# How a small binder meets an NTF2-family protein

What does the binder cover on its target? It covers a mixed surface: a helix rich in acidic residues, an exposed strand edge, and greasy, aromatic patches beside positively charged side chains. The target is a nuclear transport factor 2 family protein from Aquimarina, and the binder is an 85-residue miniprotein.

Can the verdicts be taken as fact? Every structure and outcome here is a prediction model's reading of the interface, not a laboratory measurement.

Target sequence: MKNLEKEANRFLDILVAGDVNAVRDIWHPDGTLEFPFSPKGAWSVEGRDNIVDYFEDAFKRKTPEKFESQSALLMADGEHLFMEFKGYLENNKNEKYTNDYCVLFQFKDDKLFKFREFYNTLIREKYEGQ

Starting binder sequence: SRTEMTVEELAAFIAKRFGLEGFFFGDDDDDDDDDDDSQEAQLLRFFRKMKNRNRKRPSKLTFEDLNGRKYTVVITPDGSYLYRN

Predicted complex (target, then binder):
Amino acid sequence: MKNLEKEANRFLDILVAGDVNAVRDIWHPDGTLEFPFSPKGAWSVEGRDNIVDYFEDAFKRKTPEKFESQSALLMADGEHLFMEFKGYLENNKNEKYTNDYCVLFQFKDDKLFKFREFYNTLIREKYEGQ
Amino acid sequence: SRTEMTVEELAAFIAKRFGLEGFFFGDDDDDDDDDDDSQEAQLLRFFRKMKNRNRKRPSKLTFEDLNGRKYTVVITPDGSYLYRN
Repeated sequence: MKNLEKEANRFLDILVAGDVNAVRDIWHPDGTLEFPFSPKGAWSVEGRDNIVDYFEDAFKRKTPEKFESQSALLMADGEHLFMEFKGYLENNKNEKYTNDYCVLFQFKDDKLFKFREFYNTLIREKYEGQ
Repeated sequence: SRTEMTVEELAAFIAKRFGLEGFFFGDDDDDDDDDDDSQEAQLLRFFRKMKNRNRKRPSKLTFEDLNGRKYTVVITPDGSYLYRN
């Protein structure tokens, strides 16, 4: 229970490292990656194999320089963690920027089962929508 | 309802409606002179990868457009489908 924040931060570190094998290791086989507030509509990817494919393709580009946790709230069920963090990123024009994220994590069987990401879409569109 | 489509048709259908710049963490630096097919081409590569992996579970993506219409893309080695809710 107390280790959910540590595991959430471990996943963020995996994203910074661009480590595909570590993505596969941390995800539950039935896990779901979700983006409910994307500017053009909600979307999600189901299943570890598909999530690994998504991140493998994403890691061919610049990965985030770092993430910085701002707050974390463990839900009463001991399975869900809500975390606010900043991301420090660089776009393909070599412009550095920060963005703001909230993610609802769920863990099952000591694996990441849900990653439901909310991000500041206006900042993202400004730097990544070109 | 369910419609069988090729992965090419699925990529075109989704790219036309969703414009998935955020789908790949801002994979928007494709400066190909074919404007719409950079997004469609990226999605097609992703769907082909799902089709070729073929095995533990069907590949599923879900989408909800800004009008609240829901779509599910299901890709298996034996067929590719668009579900409309």

How does the starting binder sit? Its loop residues Phe23 and Phe25 lie against the target's Trp43 and Tyr54. Its second helix and the arginines that follow face the target's Asp53, Glu56 and Asp30. Its second strand pairs with the target's strand around Ser44. Each mutant below is compared with the running best, and replaces it only if predicted to bind better.

## Helix 2, strand 2 and the phenylalanine loop

Does the Phe46Asn, Leu61Lys mutant hold on to the target more tightly? On helix 2, Phe46 rests against the target's Asp53 and Tyr54. On strand 2, Leu61 only grazes Ser44 and Val45.

Result: Seemingly not; its grip is predicted to loosen, and the running best stays. The model settles on no dependable placement for either new residue. Asn46 probably gives up greasy contact beside Tyr54, though Lys61 may share the blame.

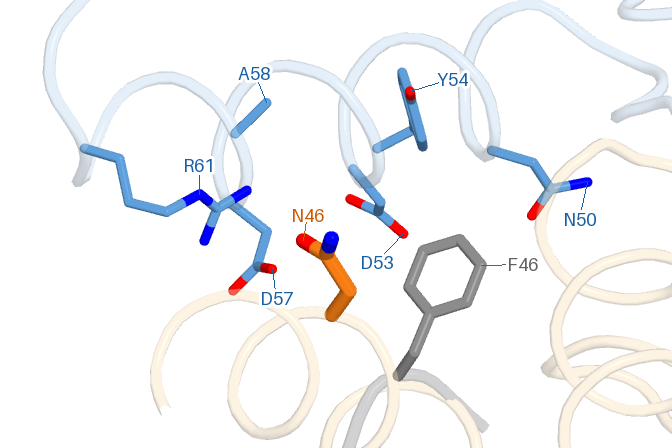
Close-up of Phe46Asn laid onto the earlier design's pose, old side chain gray, new one orange, and target residues Asn50, Asp53, Tyr54, Asp57, Ala58 and Arg61 blue. Throughout, dashed lines are the polar contacts of just the one model drawn; the text follows the consensus of the predictions, so the two can differ.

Does the Asp28Arg, Thr62Met mutant still hold onto the target as well as before? Loop residue Asp28 just brushes the target's Gln130. Thr62, mid-strand, pairs with Ser44 through its backbone and adds a side-chain hydrogen bond there.

Result: Yes, just as well, by prediction; the running best is kept. Met62 keeps the backbone pairing and swaps the extra hydrogen bond for contact with the target's Glu46. Arg28 only grazes Arg61, and the binder's Phe25 loses Tyr54. The surviving strand pairing may explain the even result.

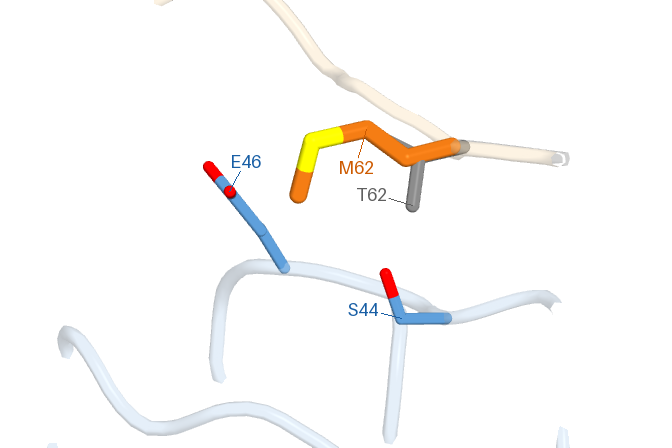
Close-up of Thr62Met with target residues Ser44 and Glu46.

Is Phe23Lys with Asp29Met something I'd regret ordering, binding-wise? Both sit in the long loop. Phe23 lies flat on the target's Trp43, while Asp29 has no steady partner.

Result: Probably; binding is predicted to get worse, so neither mutation is kept. Neither new side chain can be placed reliably. A likely reason is that Lys23 puts a charge where an aromatic ring met another, but the pair was tried only together.

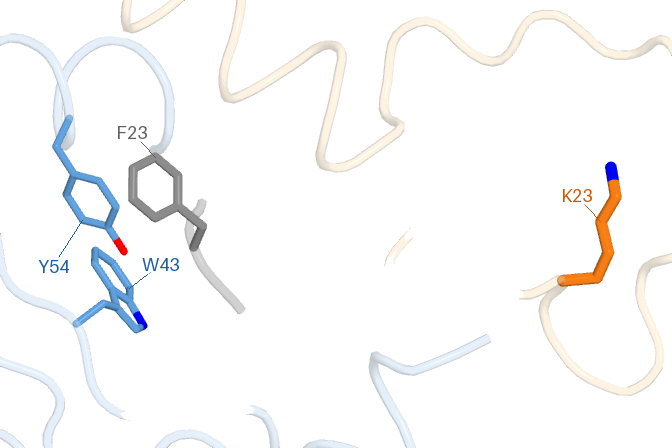
Close-up of Phe23Lys laid onto the earlier design's pose, with target residues Trp43 and Tyr54.

Would the Phe24Gln, Leu66Gln mutant bind the target weaker than the running best, or stronger? Phe24's backbone hydrogen-bonds to the target's Arg61. Leu66, just past strand 2, leans on Lys40.

Result: Weaker, most likely, in the model's view; the running best stands. The new contacts cannot be read with confidence. Both mutations replace a greasy side chain with a polar one, which probably costs buried hydrophobic surface, but the share of each is unknown.

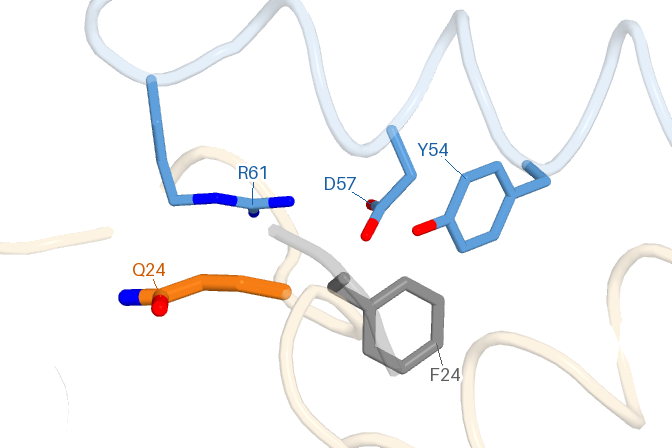
Close-up of Phe24Gln laid onto the earlier design's pose, with target residues Tyr54, Asp57 and Arg61.

Is the Asp28Thr, Lys49Glu, Lys60Asp mutant a poorer binder of the target than the running best? Asp28 grazes Gln130. Lys49, on helix 2, touches the target's Asp53 and forms a salt bridge with Glu56. Lys60, on strand 2, pairs with Glu46 backbone to backbone.

Result: Yes, a poorer binder, the model predicts, and the running best stays. None of the three new residues gets a trustworthy position. Two of them bring negative charge towards acidic target residues, so repulsion is the likely trouble.

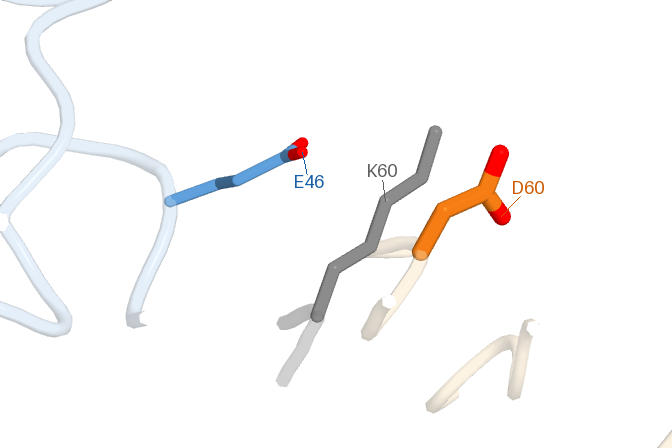
Close-up of Lys60Asp laid onto the earlier design's pose, with target residue Glu46.

## Strand position 62, helix position 46 and the loop at 21 to 23

If we swap in the Asp36Glu, Thr62Ser mutant, does the binder hold onto the target any differently? Asp36, in the acidic loop, has no steady contact. Thr62 has its backbone pairing and side-chain hydrogen bond with Ser44.

Result: Yes, it is predicted to hold on better, and both mutations are carried forward. Ser62 keeps the backbone pairing but loses the side-chain hydrogen bond, and Glu36 still touches nothing steadily. These contacts don't explain the gain.

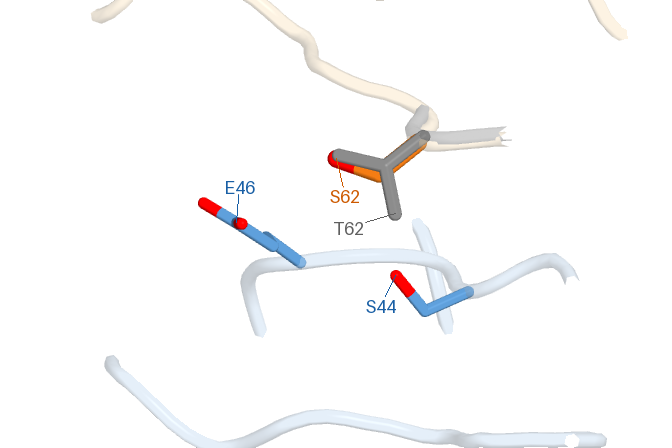
Close-up of Thr62Ser with target residues Ser44 and Glu46.

Does the Phe46Leu mutant hold on to the target more tightly? Phe46 now touches the target's Val45, Asp53 and Tyr54.

Result: Seemingly yes, according to the prediction, and Leu46 joins the running best. It keeps Asp53 and Tyr54 but lets go of Val45. As the only mutation, it can be credited with the gain. Leu is smaller yet still greasy, so it may simply fit this spot better.

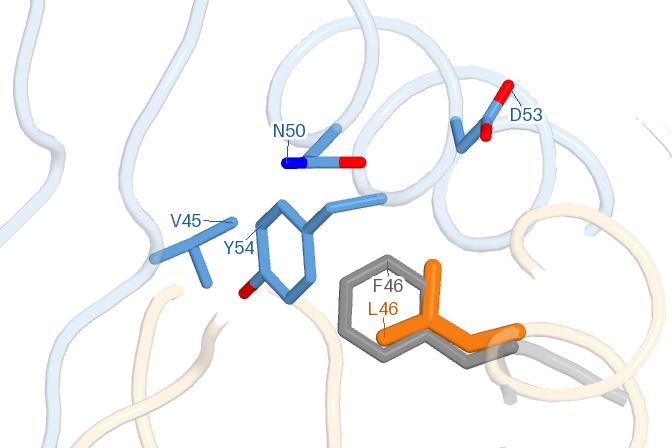
Close-up of Phe46Leu with target residues Val45, Asn50, Asp53 and Tyr54.

Does the Glu21Gly, Phe23Met, Lys60Arg mutant still hold onto the target as well as before? Loop residue Glu21 skims Pro39, Tyr119 and Arg124 of the target, and Phe23 now only skims Glu117 and Arg124. Lys60 pairs with Glu46 through its backbone, lies against it and forms a salt bridge with it.

Result: Yes, and even better, by prediction; all three mutations are carried forward. Met23 settles against Phe67, Phe85, Tyr101 and Glu117, and its backbone hydrogen-bonds to Glu117 and Arg124. Gly21 still makes only light contact, while Arg60 keeps the pairing and salt bridge. Greasy Met23 among aromatic rings is a plausible source of the gain, but the trio is not separated.

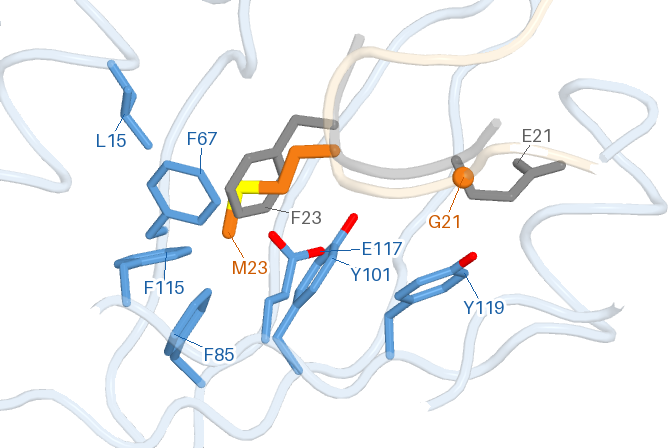
Close-up of Phe23Met and Glu21Gly with target residues Leu15, Phe67, Phe85, Tyr101, Phe115, Glu117 and Tyr119.

## Arg53 and the end of strand 2

Is Arg53Lys with Phe63Asn and Glu64Phe something I'd regret ordering, binding-wise? Arg53, just after helix 2, touches the target's Asp49, forms salt bridges with Asp49 and Asp53, and hydrogen-bonds to Asn50. On strand 2, Phe63 covers Trp43, and Glu64 pairs with Ala42 backbone to backbone.

Result: Probably; binding is predicted to get far worse, and the running best is unchanged. No new residue has a reliable placement. Losing the aromatic contact between Phe63 and Trp43 may matter most, but three mutations came at once.

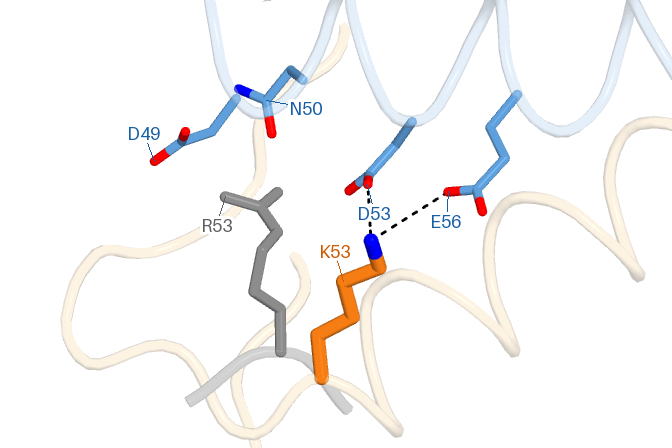
Close-up of Arg53Lys with target residues Asp49, Asn50, Asp53 and Glu56.

Would the Arg53Lys, Glu64Asp, Leu66Ile mutant bind the target weaker than the running best, or stronger? Arg53 has the same acidic partners as before, Glu64 its backbone pairing with Ala42, and Leu66 its contact with Lys40.

Result: Weaker, most likely, the model suggests; the running best remains. Lys53 keeps only the salt bridge with Asp53. Asp64 preserves its pairing, Ile66 adds a backbone pairing with Lys40, and the binder's Arg55 gains a hydrogen bond to Asp49's backbone. The thinner set of contacts at 53 is the likeliest cost, since Lys has fewer hydrogen-bonding groups than Arg.

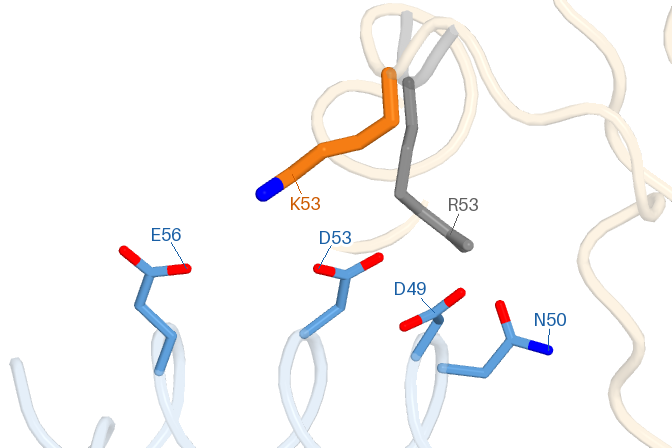
Close-up of Arg53Lys with target residues Asp49, Asn50, Asp53 and Glu56.

## Helix 1, strand position 60 and Phe24

Is the Arg17Thr mutant a poorer binder of the target than the running best? Arg17, on helix 1, does no more than brush the target's Lys40.

Result: No, an equivalent binder, by prediction, and Arg17 stays. Thr17 brushes Lys40 just as lightly. Elsewhere Asp28 gains contact with Gln130, while Gln39 loses Gln130 and Leu61 loses Val45. A position at the fringe probably has little to give or lose.

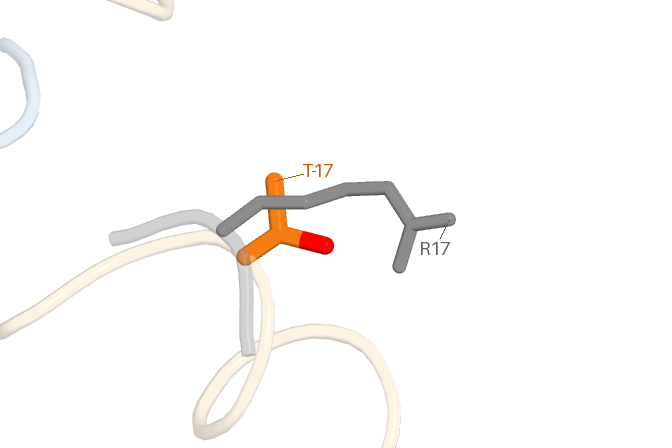
Close-up of Arg17Thr, with no target residue near enough to be drawn.

If we swap in the Arg60Tyr mutant, does the binder hold onto the target any differently? Arg60 pairs with the target's Glu46 along the backbone and forms a salt bridge with its side chain.

Result: Not really; the prediction is about the same, and Arg60 is kept. Tyr60 retains the backbone pairing and trades the salt bridge for contact with Glu46, while Met23 loses Glu117. That trade may roughly balance.

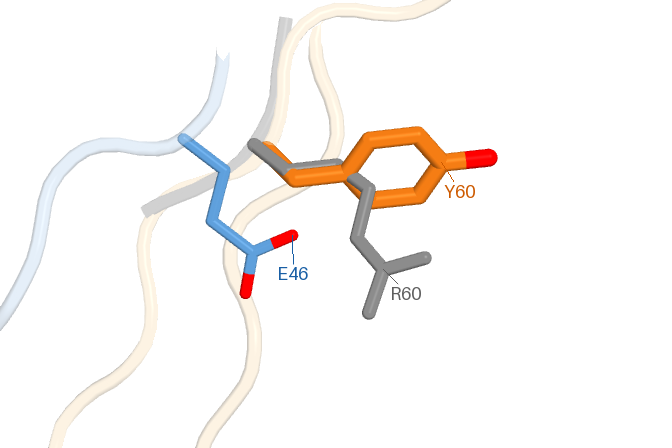
Close-up of Arg60Tyr with target residue Glu46.

Does the Phe24Leu mutant hold on to the target more tightly? Phe24 is now buried among the target's Leu15, Phe55, Ala58, Phe59, Thr63 and Pro64, with a backbone hydrogen bond to Arg61.

Result: Seemingly not; its grip is predicted to stay similar, so Phe24 remains. Leu24 still meets Phe55, Ala58, Phe59 and Pro64, but loses the others and the hydrogen bond. Met23 gains Phe115, Gly22 loses a backbone hydrogen bond to Tyr119, Ser62 loses one to Glu46, and Arg45 moves away from like-charged Arg61. Leu is greasy too, which probably preserves most of the fit.

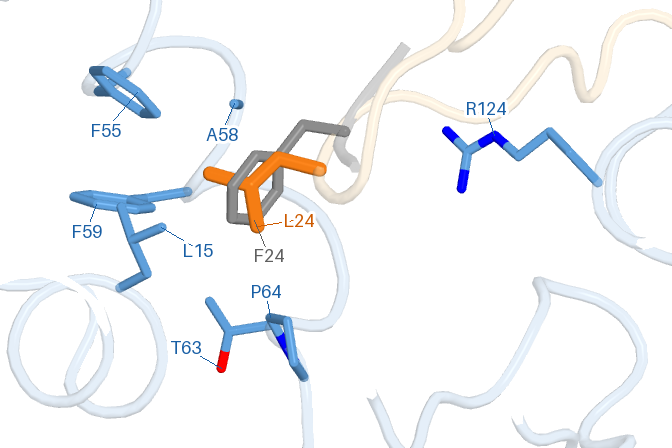
Close-up of Phe24Leu with target residues Leu15, Phe55, Ala58, Phe59, Thr63, Pro64 and Arg124.

## Loop positions 25 and 26, with positions 49 and 59

Does the Gly26Ile, Lys49Leu mutant still hold onto the target as well as before? Gly26 skims Arg124, Glu128 and Gln130. Lys49 touches Asp53 and forms a salt bridge with Glu56, but also sits near the target's like-charged Lys60.

Result: Yes, and even better, the model predicts; both mutations are carried forward. Leu49 keeps Asp53 without the salt bridge, and Ile26 still skims Arg124 and Glu128. Phe24 loses its hydrogen bond to Arg61, and Gln39 loses Gln130. The contacts don't show a clear source, though relief from Lys60's like charge may help.

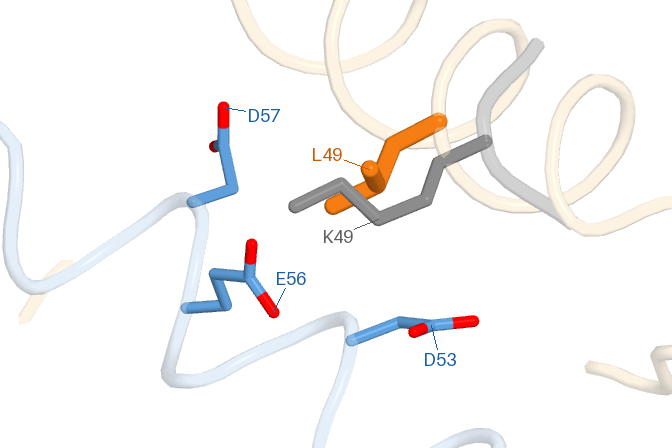
Close-up of Lys49Leu with target residues Asp53, Glu56 and Asp57.

Is Phe25Asn with Ser59Gly something I'd regret ordering, binding-wise? Phe25 lies against Trp43 and Tyr54, and its backbone hydrogen-bonds to Arg124. Ser59, at the start of strand 2, hydrogen-bonds to the target's Asn50.

Result: No, it is predicted to improve binding, and both mutations are carried forward. Asn25 keeps all of Phe25's contacts and adds a hydrogen bond to Tyr54, while Gly59 merely grazes Asn50. Backbone hydrogen bonds appear from Leu20 to Ser38 and Trp43 and from Phe24 to Arg61; Arg55 loses a salt bridge with Asp49. Asn25's polar side chain may help by bonding Tyr54, but Gly59 came with it.

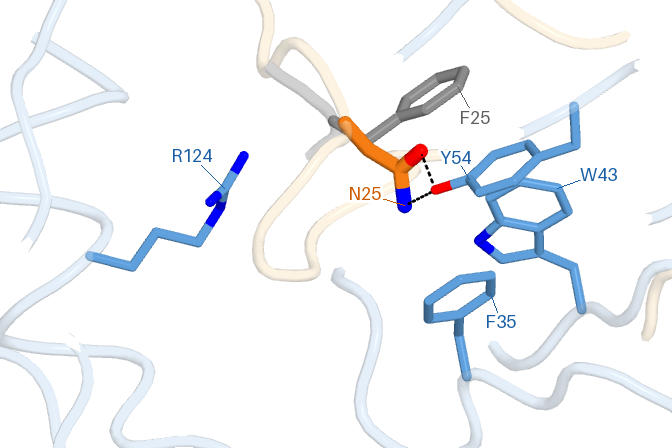
Close-up of Phe25Asn with target residues Phe35, Trp43, Tyr54 and Arg124.

## The start of the loop, with strand positions 62 and 64

Would the Phe18Gln, Ser62Tyr mutant bind the target weaker than the running best, or stronger? Phe18, at the loop's start, covers the target's Gly41. Ser62 pairs with Ser44 and hydrogen-bonds to Glu46.

Result: Weaker, most likely, by prediction; the running best stays. Yet Gln18 touches Lys40 and Gly41 and hydrogen-bonds to the backbone of Gly41 and Ala42, while Tyr62 keeps its bonds and adds contact with Glu46. Gly21 takes over Leu20's backbone hydrogen bonds to Ser38 and Trp43, Met23 gains one to Arg124, and Asn25 loses Trp43. These contacts don't account for the drop.

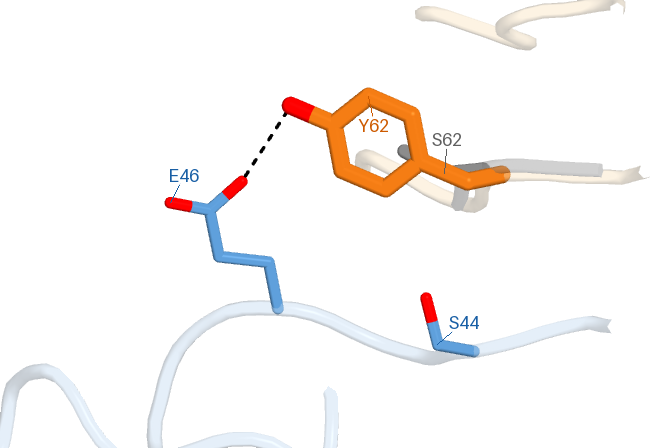
Close-up of Ser62Tyr with target residues Ser44 and Glu46.

Is the Gly19Leu, Glu64Ile mutant a poorer binder of the target than the running best? Gly19 lightly touches Ser38, Pro39 and Lys40. Glu64 pairs with Ala42 through its backbone.

Result: No, an equivalent binder, the model expects, so nothing changes. Leu19 gains fuller contact with Pro39, Lys40 and Gln130, and Ile64 keeps the pairing. Leu20 loses its hydrogen bonds to Ser38 and Trp43, and Asn25 loses Trp43. Gains and losses may cancel.

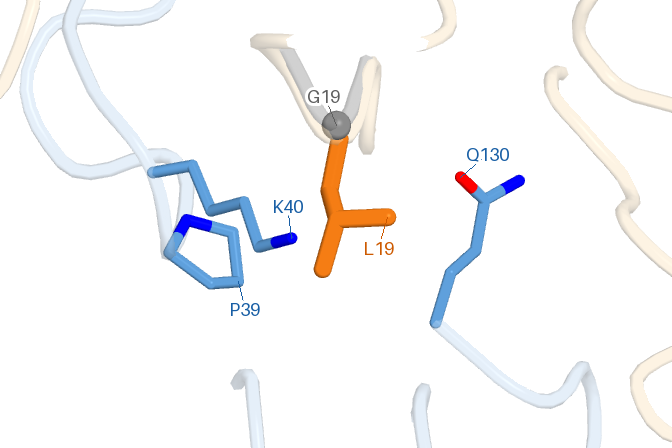
Close-up of Gly19Leu with target residues Pro39, Lys40 and Gln130.

If we swap in the Gly21Arg, Asp29Glu mutant, does the binder hold onto the target any differently? Gly21 skims Ser38, Pro39, Tyr119 and Arg124, and Asp29 rests on Gln130.

Result: Yes, it is predicted to lose hold, and the running best stands. Arg21 reaches Tyr119, Arg124 and Gln130, with a hydrogen bond to Gln130's backbone, while Glu29 loses its contact. Met23 gains Phe115, but Leu20 loses its hydrogen bonds to Ser38 and Trp43, and Asn25 loses Trp43. Arg21 beside like-charged Arg124 is a likely penalty, though Glu29 may contribute.

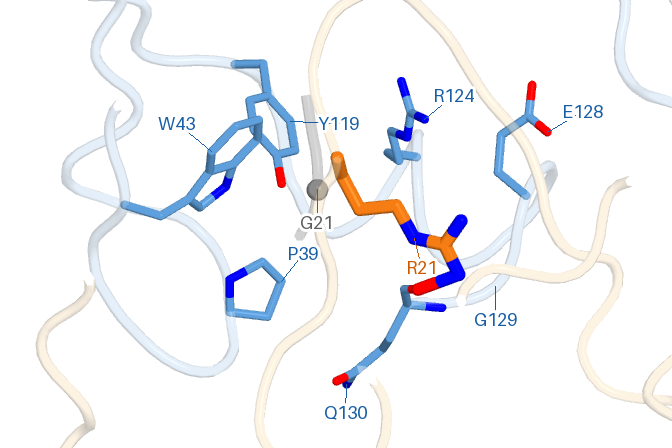
Close-up of Gly21Arg with target residues Pro39, Trp43, Tyr119, Arg124, Glu128, Gly129 and Gln130.

## The whole interface

Which design ends up best? It is the mutant that added Phe25Asn and Ser59Gly to the earlier gains, and it is predicted to bind far better than the starting binder.

Final binder sequence: SRTEMTVEELAAFIAKRFGLGGMFNIDDDDDDDDDEDSQEAQLLRLFRLMKNRNRKRPGRLSFEDLNGRKYTVVITPDGSYLYRN

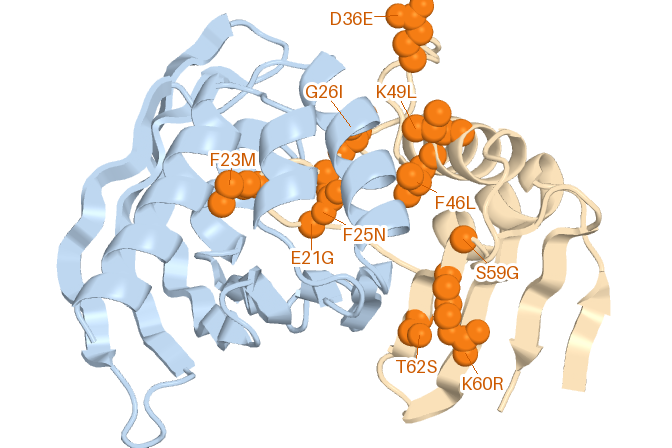
The whole final complex, target pale blue and binder pale orange, with the side chains that differ from the start shown as orange spheres.

What does this target want from a binder? The predictions favor greasy side chains at loop positions 23 and 24. Met23 sits among the target's Phe67, Phe85 and Tyr101, and Phe24 fills the cluster around Phe55 and Phe59, where Leu does about as well. Polar or charged replacements there appear only in weaker mutants, always with a second mutation. Position 25 accepts Asn, which can bond Tyr54.

What suits the acidic helix? Leu46 is the clearest lesson, because it was tested alone and beat Phe. Leu49 also appears in a gain, so a positive charge isn't required there, but Glu49 belongs to a losing trio. Arg53 looks worth keeping, since both mutants with Lys53 fare worse, though each had other mutations.

And along the strand? Backbone pairing at 60, 62 and 64 recurs throughout. Arg and Tyr are predicted equal at 60, Ser62 arrives with a gain, and position 64 tolerates Ile. Phe63 against Trp43 seems worth preserving.

What should be avoided? The predictions advise against adding negative charge opposite Glu46, Asp53 and Glu56, or positive charge beside Arg124, where small Gly21 is the safer choice. More contacts alone are no guarantee: the mutants with Tyr62 and Arg21 gained some and were still predicted weaker.